A small folded domain with an exposed strand edge poses a mixed problem for an antibody. One side of the site is a loop rich in acidic side chains, which asks for positive charge. Beside it run strands lined with leucine, valine and methionine, which ask for greasy, well-fitted surface. The strand backbone also offers hydrogen bonds to any partner that can come close enough. A good binder has to meet all three demands at once.

The target is a PqqD family protein from Alphaproteobacteria, and the binder is an antibody Fv made of a heavy chain (VH) and a light chain (VL). Every structure and every outcome below comes from computation, and no experiment has yet tested any of them.

Target sequence: MVERSVGPSATVVRNDEVLAAVVDGELVLMSVEQGLYFGLDPIGADIWRRMETAVRVSDLCACLVADYDGDPMQIERDVLDLLGRMADRKLVSVTE

Starting design: VH: QVQLVQSGPEVKKPGTSMKISCKASGFTLTSYRVQWVRQARGQRLEWIGWIRTKDGKTNYAQKFQERVTITRDMSTSTAYMELSSLRSEDTAVYYCAAFNLNYPQLFYWGQGTLVTVSS VL: DIQMTQSPSSLSASVGDRVTITCRASQSIGILLNWYQQKPGRAPKLLIYAVSNLQSGVPSRFSGSGSGTDFTLTISSLQPEDFATYYCQQIQGFSYTFGQGTKLEIK

Numbering simply counts along each chain as shown. In the starting model, VH Arg33, Arg52 and Lys54 form salt bridges with the target's acidic residues, chiefly Asp16, Glu17 and Glu33. The VH CDR3 loop, from Leu101 to Pro104, lies along target residues Arg14 to Ala20. VL Ile31 and Leu32 cover the greasy strands, and VL Asn53 reaches the backbone of target Val22.

## Design 1: VH L101F

Does VH L101F, in the CDR3 loop, give the target a stronger partner than the parent sequence, here the starting design?

Prediction: Yes, a stronger partner, by a plain margin. L101F is carried forward. Leu101 touches target Glu17, Leu19 and Val32; Phe101 keeps Leu19 and Val32, along with the backbone hydrogen bond to Ala20. The contact with Glu17 goes, as does a hydrogen bond from VH Asn102 to target Arg14. A likely reason for the net gain is that the larger aromatic ring suits this greasy patch.

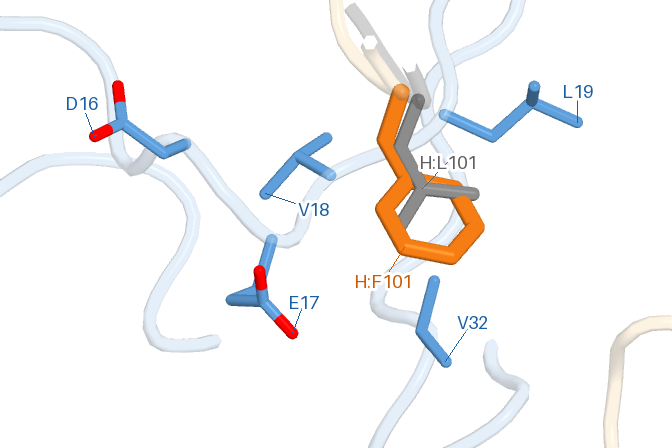
VH L101F near target Asp16, Glu17, Val18, Leu19 and Val32, with the old side chain in gray, the new one in orange and the target's residues in blue. In every panel, a dashed line is a polar contact in that particular model; only those that persist from model to model count as bonds in the text.

## Design 2: VH P104V with VL I29V/N53Q

With respect to the target, is the variant carrying VH P104V and VL I29V/N53Q an improvement on the parent sequence?

Prediction: No, a large step backward, and the parent sequence stays. Pro104 rests against target Leu19 and Ala20, Ile29 only grazes Met30, and the Asn53 side chain hydrogen-bonds to the backbone of Val22. With all three replaced, the model cannot place the binder reliably, so no new contacts can be read. Gln53 keeps the amide of Asn but is longer, which may spoil its fit; the three substitutions cannot be separated here.

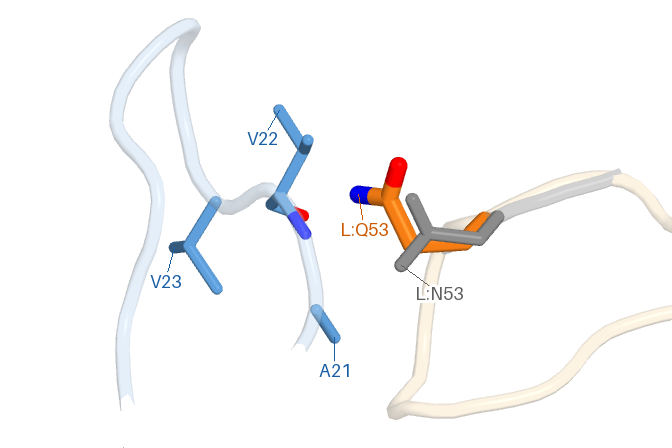
VL N53Q, laid onto the earlier design's pose, near target Ala21, Val22 and Val23.

## Design 3: VH Y103S with VL L32I

How do VH Y103S and VL L32I together alter the interaction between binder and target?

Prediction: The interaction is diminished, and neither substitution is kept. Tyr103 hydrogen-bonds to target Arg14 and Glu52 and lies against Arg14; Ser103 retains only a slight touch on Arg14. In VL, Ile32 keeps Leu19 and Met30 but loses Val32. Serine is probably too small to replace the tyrosine's reach, though the share owed to L32I is unknown.

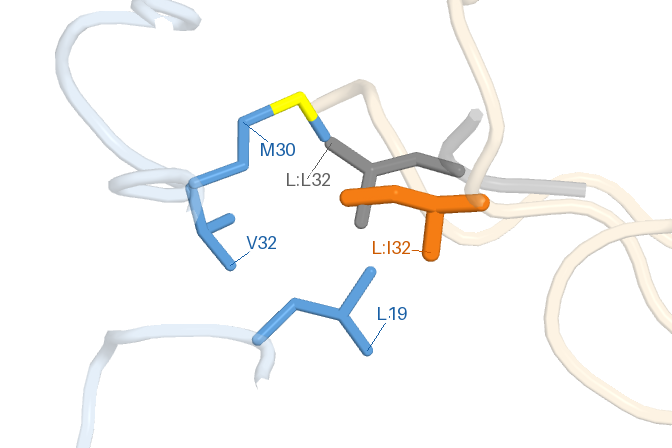
VL L32I near target Leu19, Met30 and Val32.

## Design 4: VH R52Y with VL G30A/L32I

Compared with the parent sequence, does the version with VH R52Y and VL G30A/L32I show improved binding to the target?

Prediction: No, binding declines sharply, and the parent sequence stands. Arg52 in CDR2 forms a salt bridge with target Glu17. Gly30 lightly meets Met30 and Tyr37, while Leu32 covers Leu19, Met30 and Val32. The variant has no dependable placement, so its contacts are unknown. Tyrosine carries no positive charge to answer Glu17, which may contribute, but the three substitutions arrive together.

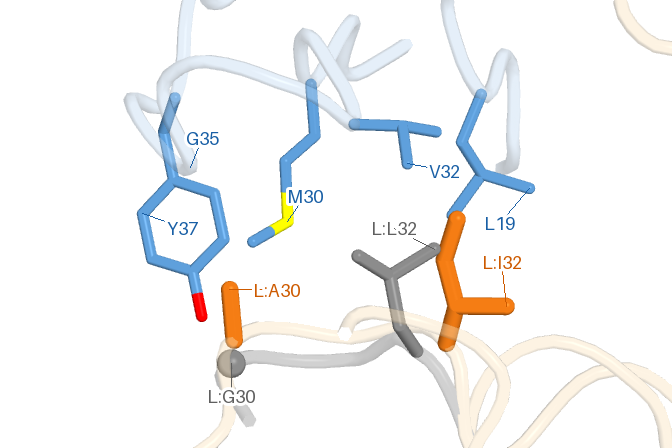
VL G30A/L32I, laid onto the earlier design's pose, near target Leu19, Met30, Val32, Gly35 and Tyr37.

## Design 5: VL N53T

Does VL N53T, a single substitution in CDR2, tend to improve or spoil binding to the target?

Prediction: It tends to spoil it, and badly, so Asn53 remains. The Asn53 side chain hydrogen-bonds to the backbone of target Val22. With threonine there, the model no longer settles on a trustworthy pose. Threonine is still polar, but it lacks the amide group, and that is the probable weakness. Because nothing else changes, the predicted loss belongs to this position.

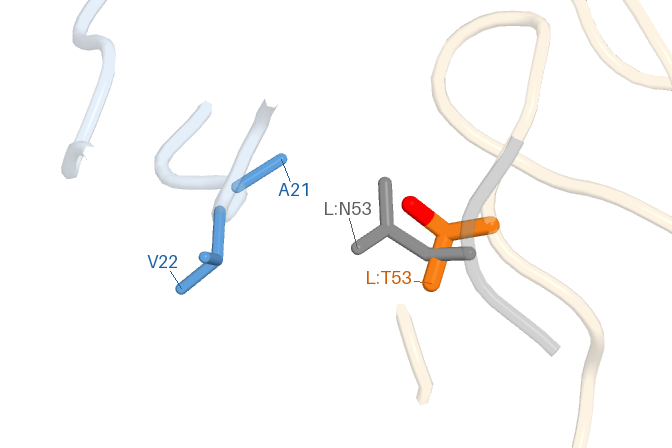
VL N53T near target Ala21 and Val22.

## Design 6: VH R33F/T53F with VL S95P

Do VH R33F/T53F and VL S95P give the target a stronger partner than the parent sequence?

Prediction: Yes, a far stronger partner, and all three substitutions are carried forward. Arg33 in CDR1 forms a salt bridge with target Glu17; Phe33 instead lies against Asp16 and Glu17. Around it, VH Trp50 now meets Glu17, Arg52 pairs with Asp16 and Lys57 pairs with Glu17. Positions VH 53 and VL 95 make no lasting contact before or after. Perhaps the aromatic ring adds surface while neighboring positive charges serve the acids, but the gain belongs to the set.

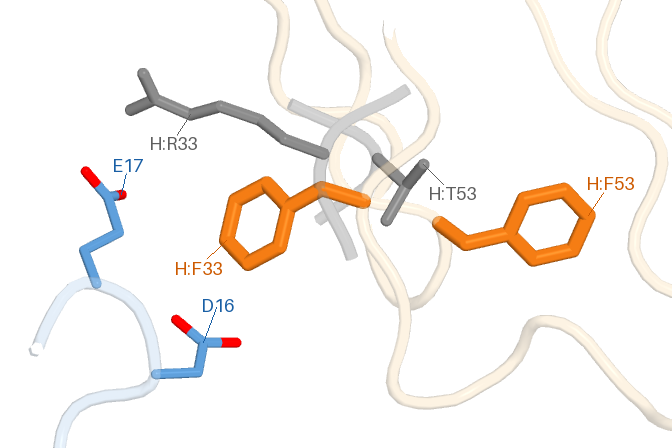
VH R33F/T53F near target Asp16 and Glu17.

## Design 7: VH K57E/N102R

With respect to the target, is the VH K57E/N102R variant an improvement on the parent sequence?

Prediction: No, a large step backward, and neither substitution is kept. Lys57 in CDR2 holds a salt bridge with target Glu17. The Asn102 side chain hydrogen-bonds to the backbone of Asn15 and Val18, and its own backbone also bonds with that of Val18. No reliable pose emerges for the variant. Glu57 would put negative charge near negative charge, a plausible source of trouble, although N102R could be equally to blame.

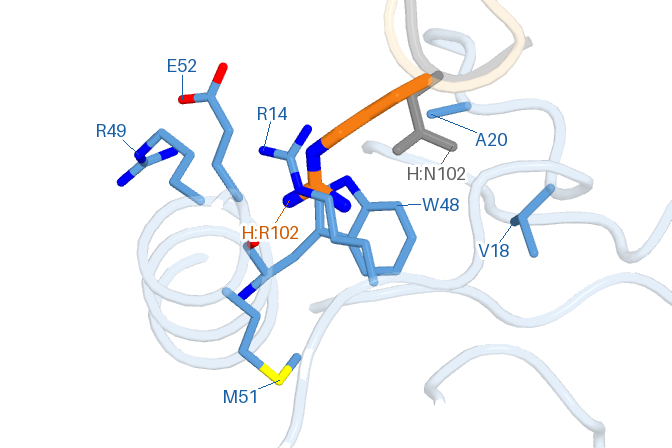
VH N102R, laid onto the earlier design's pose, near target Arg14, Val18, Ala20, Trp48, Arg49, Met51 and Glu52.

## Design 8: VH F33I

How does VH F33I, alone in CDR1, alter the interaction between binder and target?

Prediction: The interaction is greatly diminished, so Phe33 stays. Phe33 lies against target Asp16 and Glu17; with Ile33, the model loses its confidence in where the binder sits. Isoleucine is greasy too, but smaller and not aromatic, which suggests that the flat ring matters here. As a lone substitution, this ties the predicted loss to position 33.

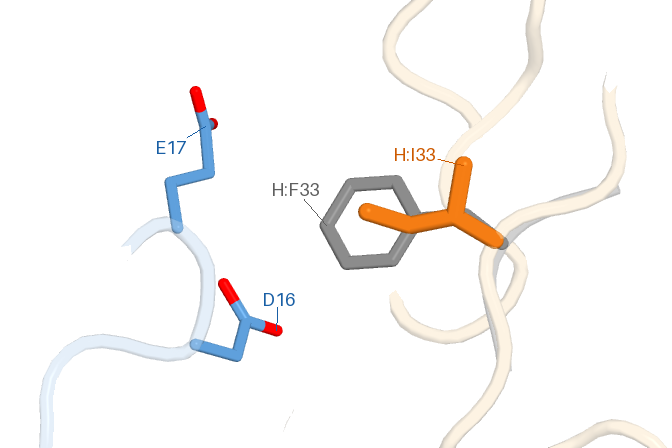
VH F33I, laid onto the earlier design's pose, near target Asp16 and Glu17.

## Design 9: VH F101V/Y103F with VL I31M

Compared with the parent sequence, does the version with VH F101V/Y103F and VL I31M show improved binding?

Prediction: No, binding declines sharply, and the parent sequence is unchanged. Phe101 touches target Asp16, Glu17 and Val32 and shares a backbone hydrogen bond with Ala20. Tyr103 hydrogen-bonds to Arg14 and Glu52, and VL Ile31 rests on Met30. The variant's placement is too uncertain to show what replaces these. Valine offers much less surface than phenylalanine, one possible cause among three substitutions.

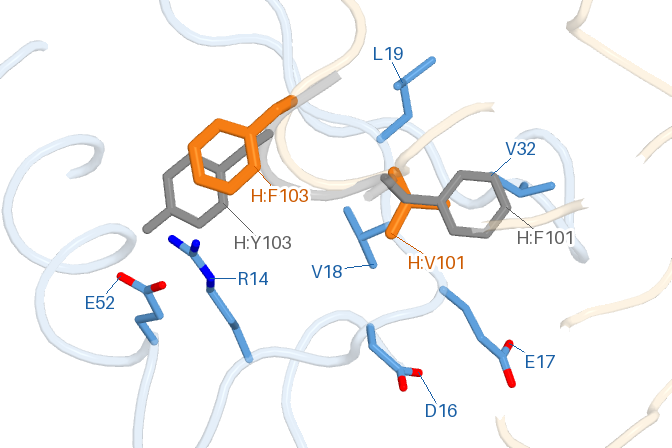
VH F101V/Y103F near target Arg14, Asp16, Glu17, Val18, Leu19, Val32 and Glu52.

## Design 10: VH Y103F with VL Y96R

Do VH Y103F and VL Y96R together tend to improve or spoil binding to the target?

Prediction: They tend to spoil it, by a large margin, and are not kept. Phe103 still lies against target Arg14 and Glu52, but the hydrogen bonds of Tyr103 are gone, as expected when the polar hydroxyl is removed. VL position 96 grazes Val32 either way. Elsewhere, VH Phe101 gains Leu19 but loses Asp16, and Trp50 loses Glu17. The pair leaves the blame undivided.

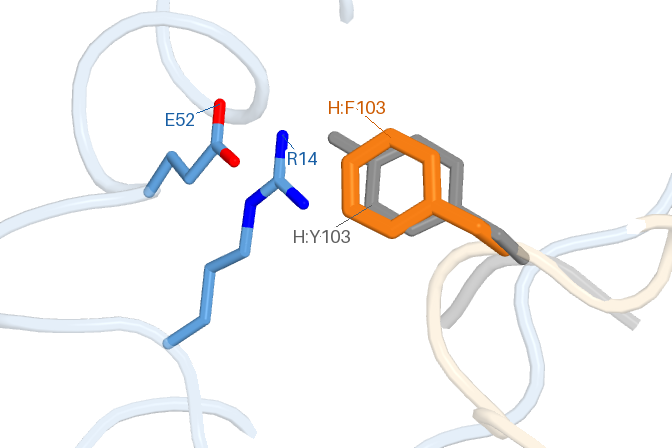
VH Y103F near target Arg14 and Glu52.

## Design 11: VH K57W

Does VH K57W, a single CDR2 substitution, give the target a stronger partner than the parent sequence?

Prediction: No, a far weaker one, and Lys57 is retained. Lys57 forms a salt bridge with target Glu17. Trp57 still covers Glu17, but the whole binder shifts, and VH Trp50 loses Glu17 while VL Leu32 loses Leu19. A neutral ring cannot balance the glutamate's charge, which probably accounts for part of the loss.

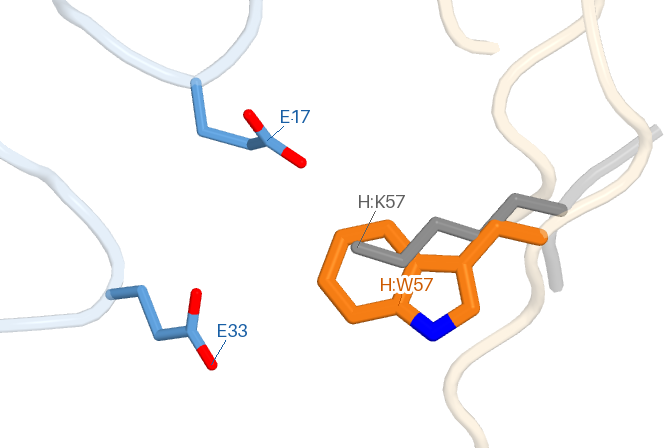
VH K57W near target Glu17 and Glu33.

## Design 12: VL L32A/Q92H

With respect to the target, is the VL L32A/Q92H variant an improvement on the parent sequence?

Prediction: Yes, a plain improvement, and both substitutions are carried forward. Leu32 covers target Leu19, Met30 and Val32, whereas Ala32 only grazes Leu19 and Tyr37. Gln92 in CDR3 has just light contacts; His92 rests on Gly35 and hydrogen-bonds to Tyr37. VL Ile29 also gains a backbone hydrogen bond to Tyr37, Ile31 reaches Val28, and VH Phe101 reaches Val18 while leaving Asp16 and Glu17. Histidine's polar ring may suit Tyr37, but the pair shares the credit.

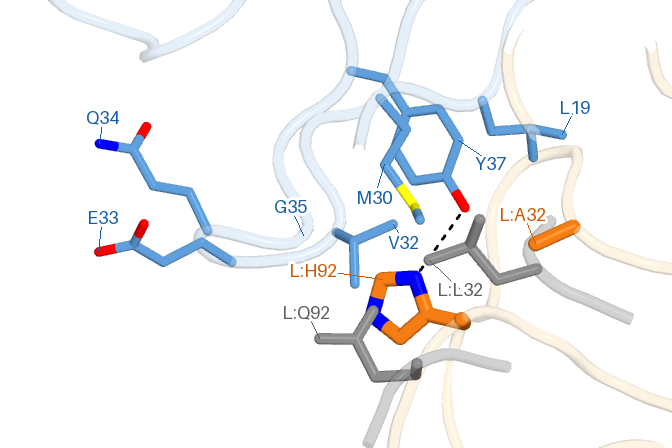
VL L32A/Q92H near target Leu19, Met30, Val32, Glu33, Gln34, Gly35 and Tyr37.

## Design 13: VH K57R/F101Y with VL Y96R

How do VH K57R/F101Y and VL Y96R together alter the interaction between binder and target?

Prediction: The interaction is greatly diminished, and the parent sequence stays. Lys57 both covers target Glu17 and forms a salt bridge with it. Phe101 touches Val18 and Val32 and keeps its backbone bond to Ala20, while VL Tyr96 grazes Val32. The variant yields no pose worth trusting. K57R preserves positive charge, so charge loss there is no explanation; the added hydroxyl of Tyr101 may sit poorly among greasy residues, but this remains unisolated.

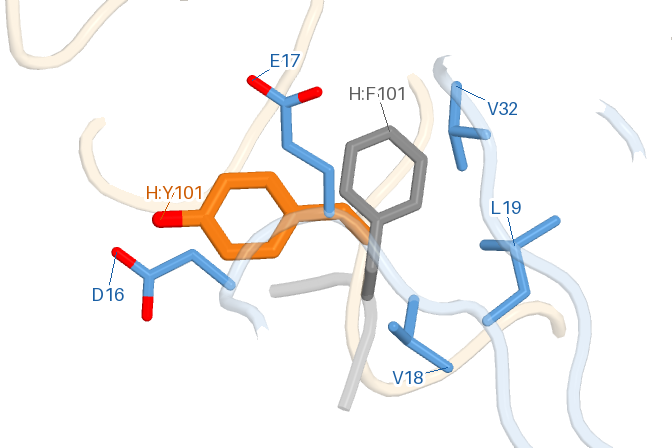
VH F101Y near target Asp16, Glu17, Val18, Leu19 and Val32.

## Design 14: VH F101D/Y103T with VL N53S

Compared with the parent sequence, does the version with VH F101D/Y103T and VL N53S show improved binding?

Prediction: No, binding declines sharply, and nothing is carried forward. The parent's Phe101 contacts target Val18 and Val32, Tyr103 hydrogen-bonds to Arg14 and Glu52, and VL Asn53 bonds to the backbone of Val22. All three anchors change at once, and the pose becomes unreliable. Asp101 would set a charge against greasy valines, a likely penalty, though not separable from the others.

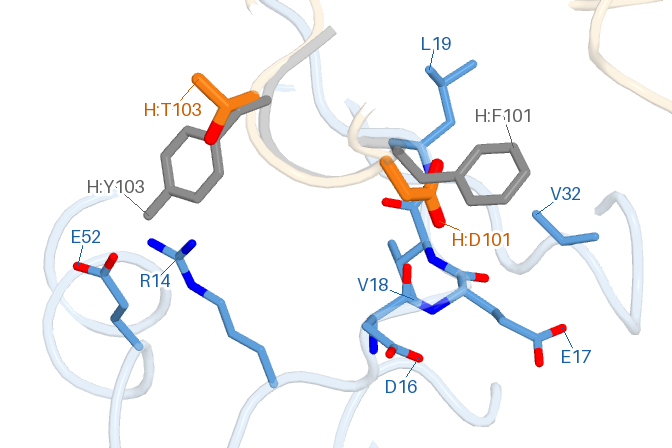
VH F101D/Y103T, laid onto the earlier design's pose, near target Arg14, Asp16, Glu17, Val18, Leu19, Val32 and Glu52.

## Design 15: VL I31L/N53S

Does the VL I31L/N53S pair tend to improve or spoil binding to the target?

Prediction: It tends to spoil it, by a plain margin, so the parent sequence stands. Ile31 touches target Val23, Val28 and Tyr37; Leu31 keeps only Tyr37. Ser53 grazes Val22 where Asn53 hydrogen-bonds to its backbone, perhaps because serine is shorter. VH Trp50 and Phe101 regain acidic-loop contacts, but Phe101 loses Val18, VL Ile91 loses Leu19 and the Ile29 backbone bond to Tyr37 disappears.

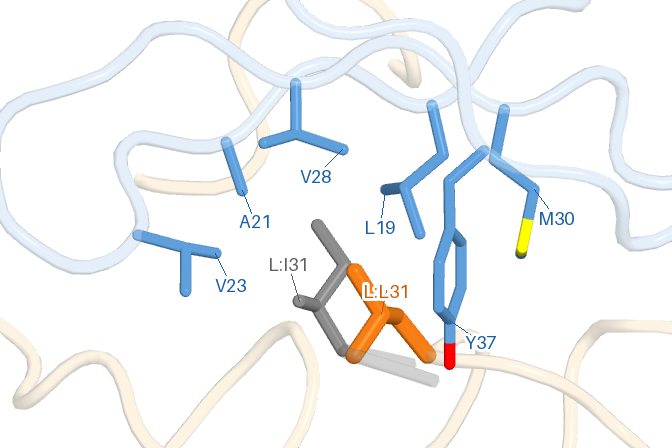
VL I31L near target Leu19, Ala21, Val23, Val28, Met30 and Tyr37.

## What this target wants from a binder

The best design overall is the one reached with VL L32A/Q92H. Relative to the start, it carries VH R33F/T53F/L101F and VL L32A/Q92H/S95P, and it is predicted to be far stronger.

Final design: VH: QVQLVQSGPEVKKPGTSMKISCKASGFTLTSYFVQWVRQARGQRLEWIGWIRFKDGKTNYAQKFQERVTITRDMSTSTAYMELSSLRSEDTAVYYCAAFNFNYPQLFYWGQGTLVTVSS VL: DIQMTQSPSSLSASVGDRVTITCRASQSIGIALNWYQQKPGRAPKLLIYAVSNLQSGVPSRFSGSGSGTDFTLTISSLQPEDFATYYCQQIHGFPYTFGQGTKLEIK

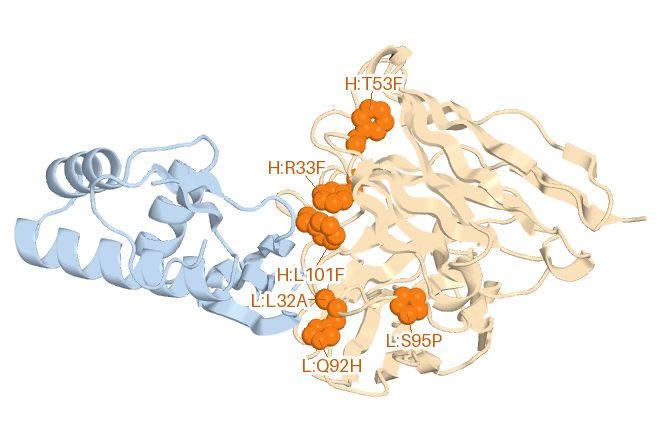
The whole final complex, with the target in pale blue, the binder in pale orange, and the side chains that differ from the start as orange spheres.

Against the acidic loop at Asp16 and Glu17, the predictions favor an aromatic ring at VH 33 surrounded by positive charge. Isoleucine at 33 fails on its own, as does tryptophan at 57, so Phe33 and Lys57 have the clearest support. Arg52 and Lys54 also pair with the acids, but Arg52 is replaced only in company and Lys54 never is.

Along the strand, VH 101 favors phenylalanine. It beats leucine directly, while valine, tyrosine and aspartate appear only in losing groups. Asn102 and Tyr103 supply hydrogen bonds, and every group that replaces either one loses, though none isolates the effect.

In VL, Asn53 is best kept: threonine fails alone, and glutamine and serine fail in company. Ile31 seems to prefer its own shape over leucine or methionine, again without isolation. Ala32 with His92 is favored as a pair, while isoleucine at 32 appears only in losing groups.

What to avoid, on these predictions, is removing positive charge near the acidic loop, placing charge or small side chains at VH 101, and disturbing the polar residues that hold the strand's backbone. Arginine at VL 96 also appears only in losing groups, so it deserves caution rather than a verdict.